# Mutating a nanobody against bleomycin resistance protein

The target was the bleomycin resistance protein from Pseudomonadota.

Target sequence: MSESIQFVAATPVLASLDIERSVNFFVSRLGFTKLYAAQGEYGIVSNGAVNIHFWACPDAGIPKATSCRVQVCGIEPLYRRCQTLGIVHPNAPLERKPWGNHEFGILDPDGNLVTFHECVDA

Starting nanobody, numbered sequentially rather than by an antibody scheme: QLQLQESGPGLVKPSETLSLTCTVSGGGLLLPGVYDGWIRQPPGKGLEWIGHIWHGGYTRYNPSLENRVTISVDTSKNQFSLKLSSVTAADTAVYYCARRYVIPNFENVRVKYYRGQGTLVTVSS

All structures and changes in binding described here were computed by a model, and none was measured at the bench.

## Mutant 1: G56R+Y58F+R60K

G56R+Y58F+R60K was expected to be a weaker binder than the starting design. Within the binder's CDR2, it replaced a flexible glycine with arginine, removed the hydroxyl of Tyr58 and shortened the basic side chain at position 60. The model could not place either design reliably on the target, so contacts offered no explanation. The start remained the running best.

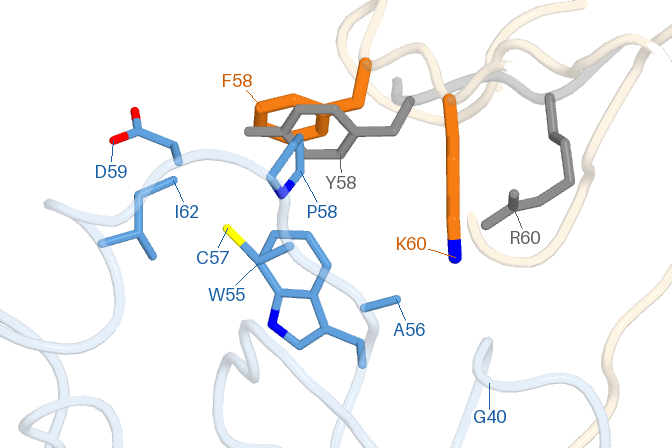
Y58F and R60K, with old side chains in gray, new ones in orange and target residues in blue, including Gly40, Trp55, Cys57 and Pro58. Dashes in these pictures mark polar contacts in a single prediction; the text counts only contacts that most of the models share.

## Mutant 2: Y58L

Y58L made the nanobody less likely to bind, by the model. Leucine kept this CDR2 position hydrophobic but gave up the flat ring and hydroxyl of tyrosine. Either feature may have mattered, although the binding orientation was too uncertain to say how. Tyr58 was retained.

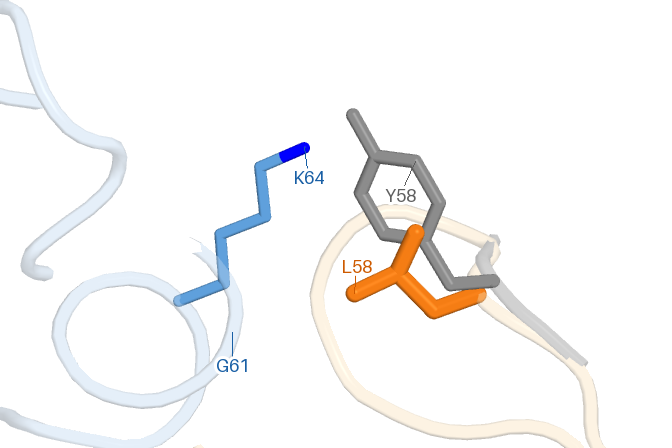
Y58L with target Gly61 and Lys64, the old binder laid onto the new pose.

## Mutant 3: G33R+R100K+V109Y

The model expected weaker binding from G33R+R100K+V109Y than from the start. The mutations added a positive charge to CDR1, while in CDR3 they exchanged one basic residue for another and enlarged a small hydrophobic side chain. With no trustworthy structure, the decline could not be traced to any of them, and all were dropped.

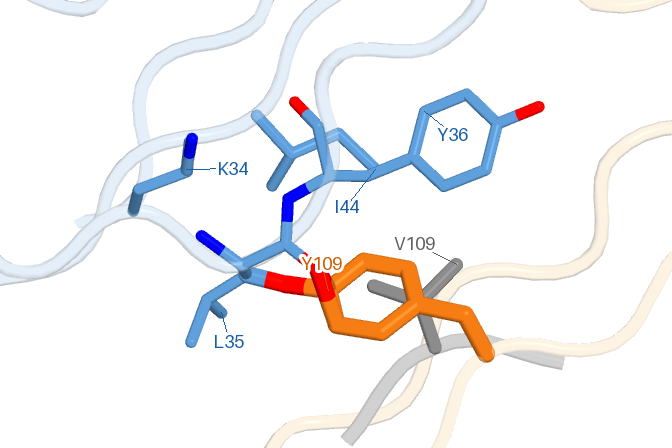
V109Y with target Lys34, Leu35, Tyr36 and Ile44.

## Mutant 4: H52F+Y58A+R100K

With H52F+Y58A+R100K, the nanobody was again less likely to bind, by the model. The binder's side chain at 52 lost its ability to hydrogen bond, Tyr58 shrank to a methyl group and Arg100 became lysine. The complex remained poorly defined, leaving the cause open, and the start was kept.

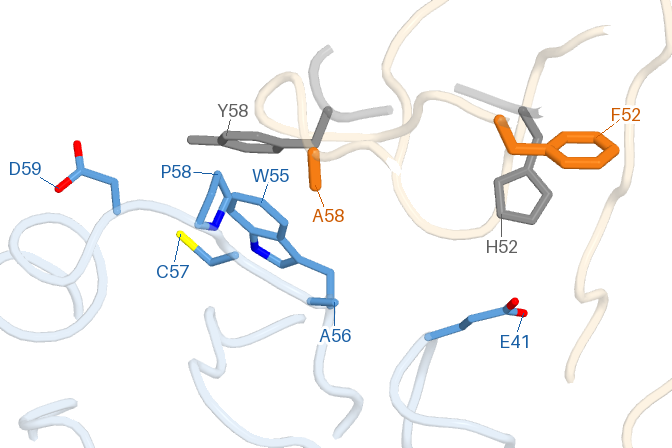
Y58A and H52F with target Glu41 and the stretch from Trp55 to Asp59.

## Mutant 5: R100L

R100L on its own was expected to give a weaker binder. It replaced a long, positively charged CDR3 side chain with a neutral, branched one. No dependable contacts were available, but the result suggested that the charge or reach of arginine was useful there. Arg100 stayed.

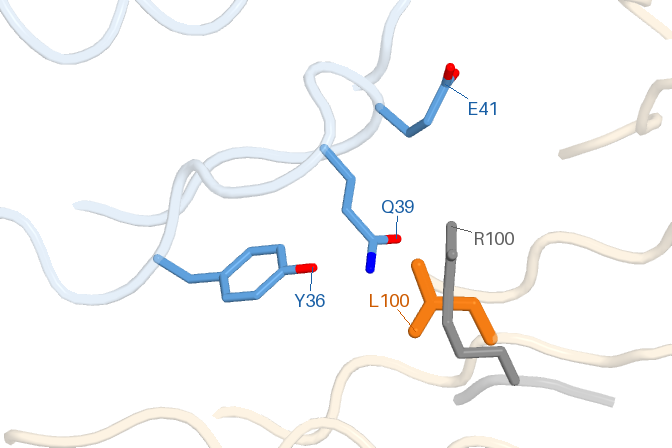
R100L with target Tyr36, Gln39 and Glu41.

## Mutant 6: W54R+R60K+R100D

W54R+R60K+R100D was less likely to bind than the start, according to the model. It traded a large aromatic residue in CDR2 for arginine, put lysine at 60 and reversed the charge at 100. The nanobody's placement was still too doubtful to interpret, and the running best did not change.

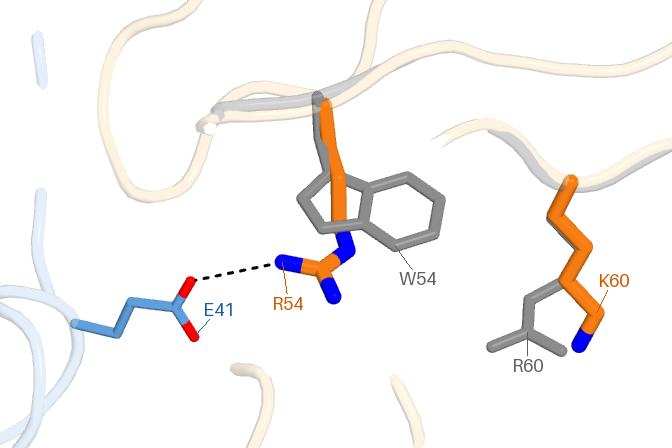
W54R and R60K with target Glu41, the old binder laid onto the new pose.

## Mutant 7: Y35F

Y35F was expected to be a far stronger binder than the start and became the running best. Removing a hydroxyl from CDR1 gave a confidently modelled complex, in which the binder's Phe35 rested against target Glu41 and Tyr42.

A buried hydroxyl needs both room and a hydrogen-bond partner at a suitable angle. That of Tyr35 may have lacked one or the other, whereas the bare ring could fit. This was an inference, since the start offered no reliable structure for comparison.

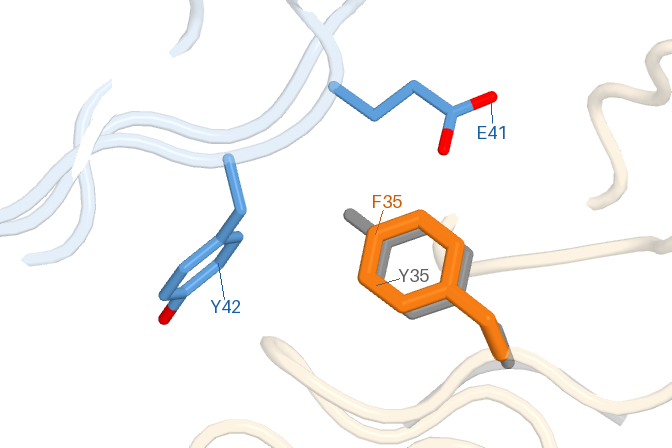
Y35F with target Glu41 and Tyr42.

## Mutant 8: F106L

F106L left the nanobody about as likely to bind as the running best, by the model. The binder's Phe106, in CDR3, only grazed target Asn51, and leucine made similarly faint contact with target Leu35, Ser46 and Asn51. Neither side chain was closely engaged, which probably explained the indifference. Phe106 was kept.

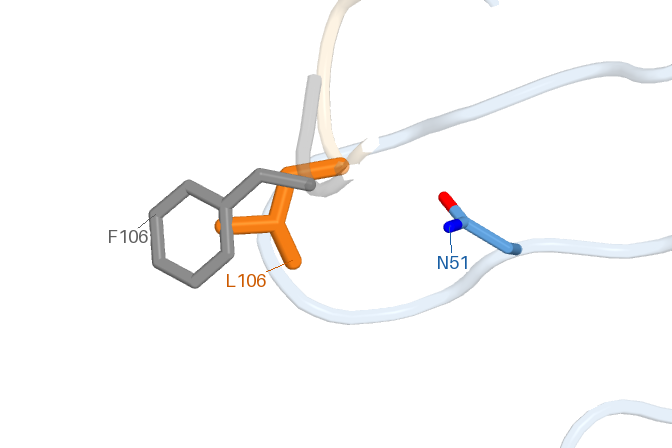
F106L with target Asn51.

## Mutant 9: P32L+F35Y+W54I

P32L+F35Y+W54I was expected to be a far weaker binder and was discarded. In the running best, the binder's Pro32 lay against target Val13 and Tyr42, and Phe35 against Glu41 and Tyr42. Its Trp54 packed against target Ala56 and hydrogen bonded to that residue's backbone. The mutant no longer had a dependable orientation at all. Restoring Tyr35 was a plausible cause, given the effect of Y35F alone, but the other mutations could have contributed.

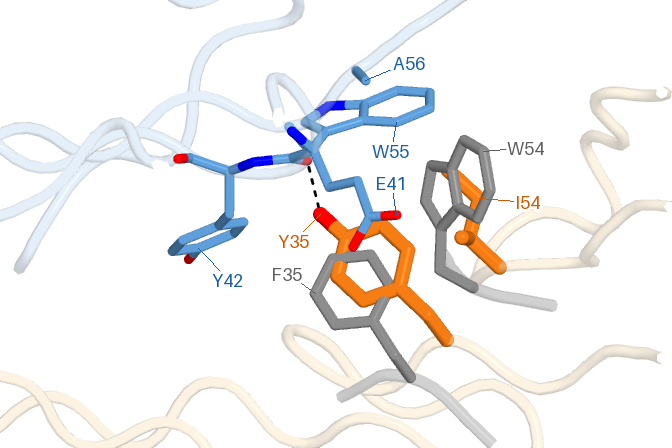
F35Y and W54I with target Glu41, Tyr42, Trp55 and Ala56.

## Mutant 10: W54R+H55F+V102I

The model expected W54R+H55F+V102I to bind about as well as the running best, and it was not adopted. The binder's Arg54 preserved the packing and backbone hydrogen bond at target Ala56, while adding packing and a salt bridge with target Glu41. Phe55 met target Trp55 as histidine had, and Ile102 met target Tyr36 and Tyr42 as valine had.

Elsewhere, the binder's Tyr58 lost contact with target Cys57. Gains and losses may have cancelled, or the salt bridge may have added little, since charged groups must shed water to pair.

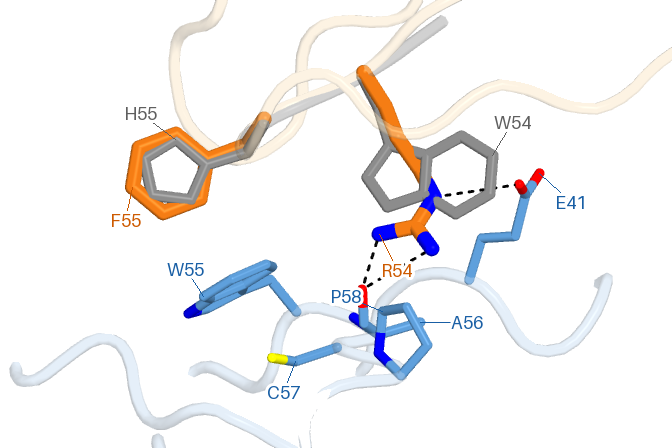
W54R and H55F with target Glu41, Trp55, Ala56, Cys57 and Pro58.

## Mutant 11: W54M+Y58F+R100K

W54M+Y58F+R100K made binding less likely, by the model, and was set aside. The binder's Met54 only brushed target Glu41 and Ala56, and the hydrogen bond to the Ala56 backbone disappeared. Unlike tryptophan and arginine, methionine has no side-chain donor. Phe58 kept contact with target Trp55 and Pro58 but not Cys57.

Lys100 hydrogen bonded to target Tyr36 and Gln39 in place of arginine's salt bridge with Glu41, and the binder's His52 also stopped packing against that glutamate. A looser hold around Glu41 and Ala56 could explain the result, though no single mutation could be blamed.

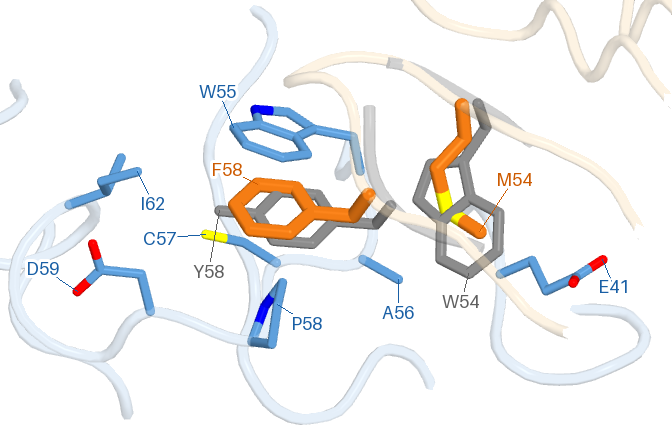
Y58F and W54M with target residues including Glu41, Trp55, Ala56, Cys57 and Pro58.

## Mutant 12: H55F+P104L+E107G

H55F+P104L+E107G was expected to be a stronger binder, and all three mutations joined Y35F in the running best. In CDR3, Pro104 had lain against target His53, whereas Leu104 reached Ile44 and Asn51 on the target's strands. Binder position 55 still met target Trp55, and position 107 still only skimmed target Leu35.

The new packing at 104 was the most visible difference. However, removing a proline and adding a glycine may also have let the loop settle more comfortably, and these effects were not separated.

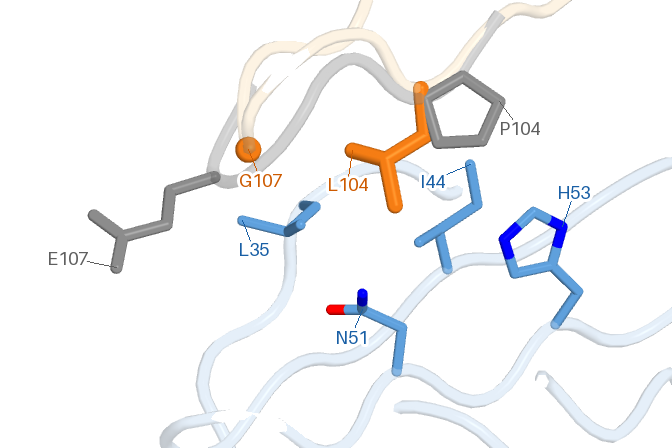
P104L and E107G with target Leu35, Ile44, Asn51 and His53.

## Mutant 13: F55H+Y101E+L104E

By the model, F55H+Y101E+L104E was more likely to bind, and it became the running best. The binder's Glu104 retained leucine's packing against target Ile44 and Asn51, extended it to His53, and hydrogen bonded to Asn51 and His53. Glutamate seemed suited to this mixed patch, with a carbon stem for packing and a carboxylate for polar partners.

The restored His55 still lay on target Trp55, and binder position 101 had no persistent contact before or after. The contacts therefore pointed toward Glu104, although it was not tested alone.

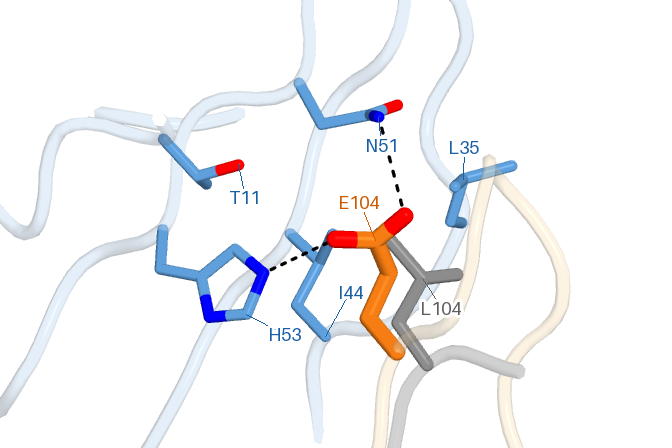
L104E with target Thr11, Leu35, Ile44, Asn51 and His53.

## Mutant 14: F35L+R100N+G107N

A far weaker binder was expected from F35L+R100N+G107N, which was not carried forward. Leucine at binder position 35 still touched target Glu41 but lost Tyr42. Asn100 made no lasting contact, whereas arginine had hydrogen bonded to target Gln39 and formed a salt bridge with Glu41.

Asn107 packed against target Leu35 and hydrogen bonded to Ser46 and Asn51, a surface that glycine had hardly reached. Meanwhile, the binder's Glu104 lost its packing against Asn51 and its hold on His53. The new contacts apparently could not make up for the established ones that vanished.

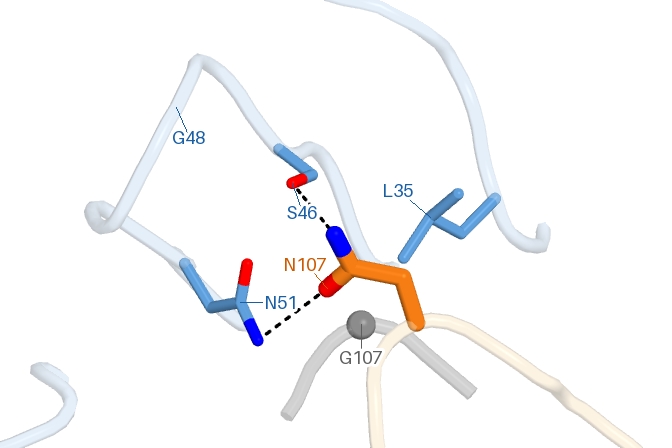
G107N with target Leu35, Ser46, Gly48 and Asn51.

## Mutant 15: Y58L

Y58L, now made in the current running best, was less likely to bind, by the model. The binder's Tyr58 had spanned target Trp55, Cys57 and Pro58, while leucine reached only Pro58. The binder's Trp54 also stopped packing against target Ala56. The broad ring thus appeared to cover this surface and help position neighboring CDR2 residues. Tyr58 stayed in place.

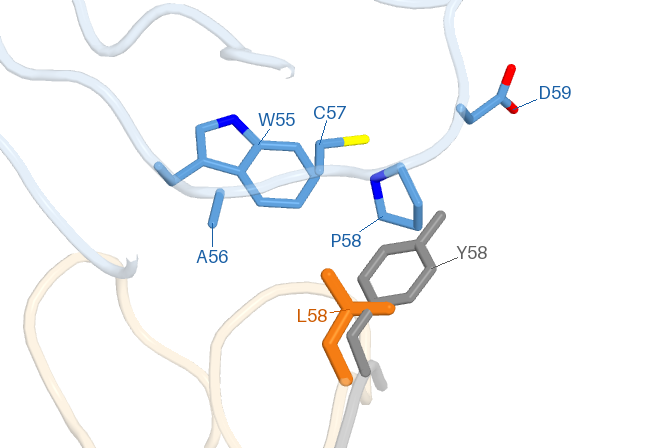
Y58L with target Trp55, Ala56, Cys57, Pro58 and Asp59.

## Mutant 16: V111I

V111I was expected to leave binding essentially unchanged. Valine and isoleucine at this CDR3 position each rested against target Tyr36. Both are branched and hydrophobic, and the extra carbon found no new partner, so it presumably had little to add. Val111 was retained.

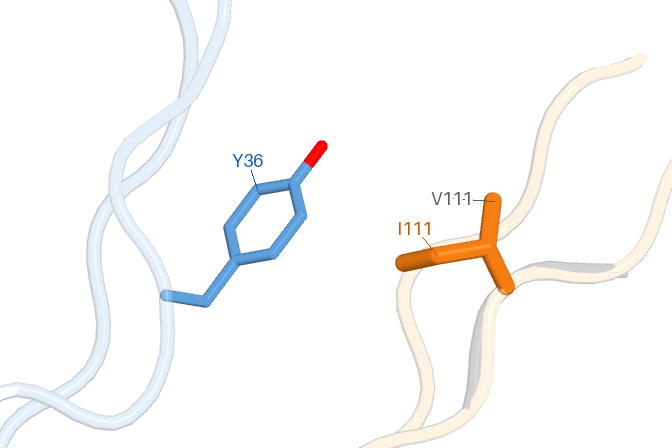
V111I with target Tyr36.

## Mutant 17: H55F+E104P+N105I

H55F+E104P+N105I was expected to be a weaker binder than the running best and was dropped. The binder's Pro104 still packed against target His53, but lost glutamate's hydrogen bonds and its packing against Ile44 and Asn51. Phe55 maintained contact with target Trp55, and position 105 had no regular partner in either form. The losses at 104 were the likeliest explanation, though the accompanying mutations could not be excluded.

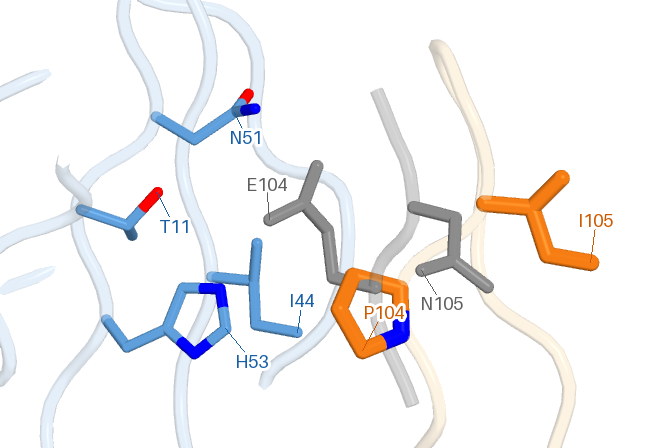
E104P and N105I with target Thr11, Ile44, Asn51 and His53.

## The overall best design

Mutant 13 was the overall best, differing from the start by Y35F+Y101E+P104E+E107G. It had a confidently predicted interface and was expected to be a far stronger binder than the start.

Final sequence: QLQLQESGPGLVKPSETLSLTCTVSGGGLLLPGVFDGWIRQPPGKGLEWIGHIWHGGYTRYNPSLENRVTISVDTSKNQFSLKLSSVTAADTAVYYCARREVIENFGNVRVKYYRGQGTLVTVSS

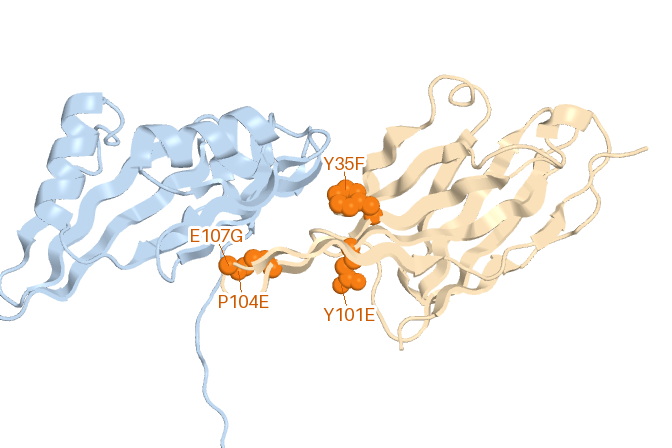
The whole final complex, with the target in pale blue, the binder in pale orange and side chains that differ from the start as orange spheres.

## What this target wants from a binder

The predictions favored a binder that surrounded target Glu41 and Tyr42. The clearest preference was for phenylalanine over tyrosine at binder position 35. The binder's His52 hydrogen bonded to Glu41, while Arg60 and Arg100 formed salt bridges with it and hydrogen bonded to target Gln39. Every mutant that replaced Arg100 was predicted to be weaker.

Along target Trp55 to Pro58, the model favored tyrosine at binder position 58 and seemed to prefer a large hydrogen-bond donor at 54, while histidine and phenylalanine both made the contact at 55. Near target Ile44, Asn51 and His53, the favored design used Glu104 to combine packing with hydrogen bonding, with glycine nearby at 107, though neither was tested in isolation. The binder's nonpolar Pro32, Val102, Phe106, Val109 and Val111 completed the interface, and conservative swaps at 102, 106 and 111 brought no evident gain.

The predictions argued against adding a hydroxyl to the ring at 35, removing the ring at 58 or giving up arginine at 100. More tentatively, they disfavored leucine at 35, proline at 104, and new contacts gained at the expense of established ones.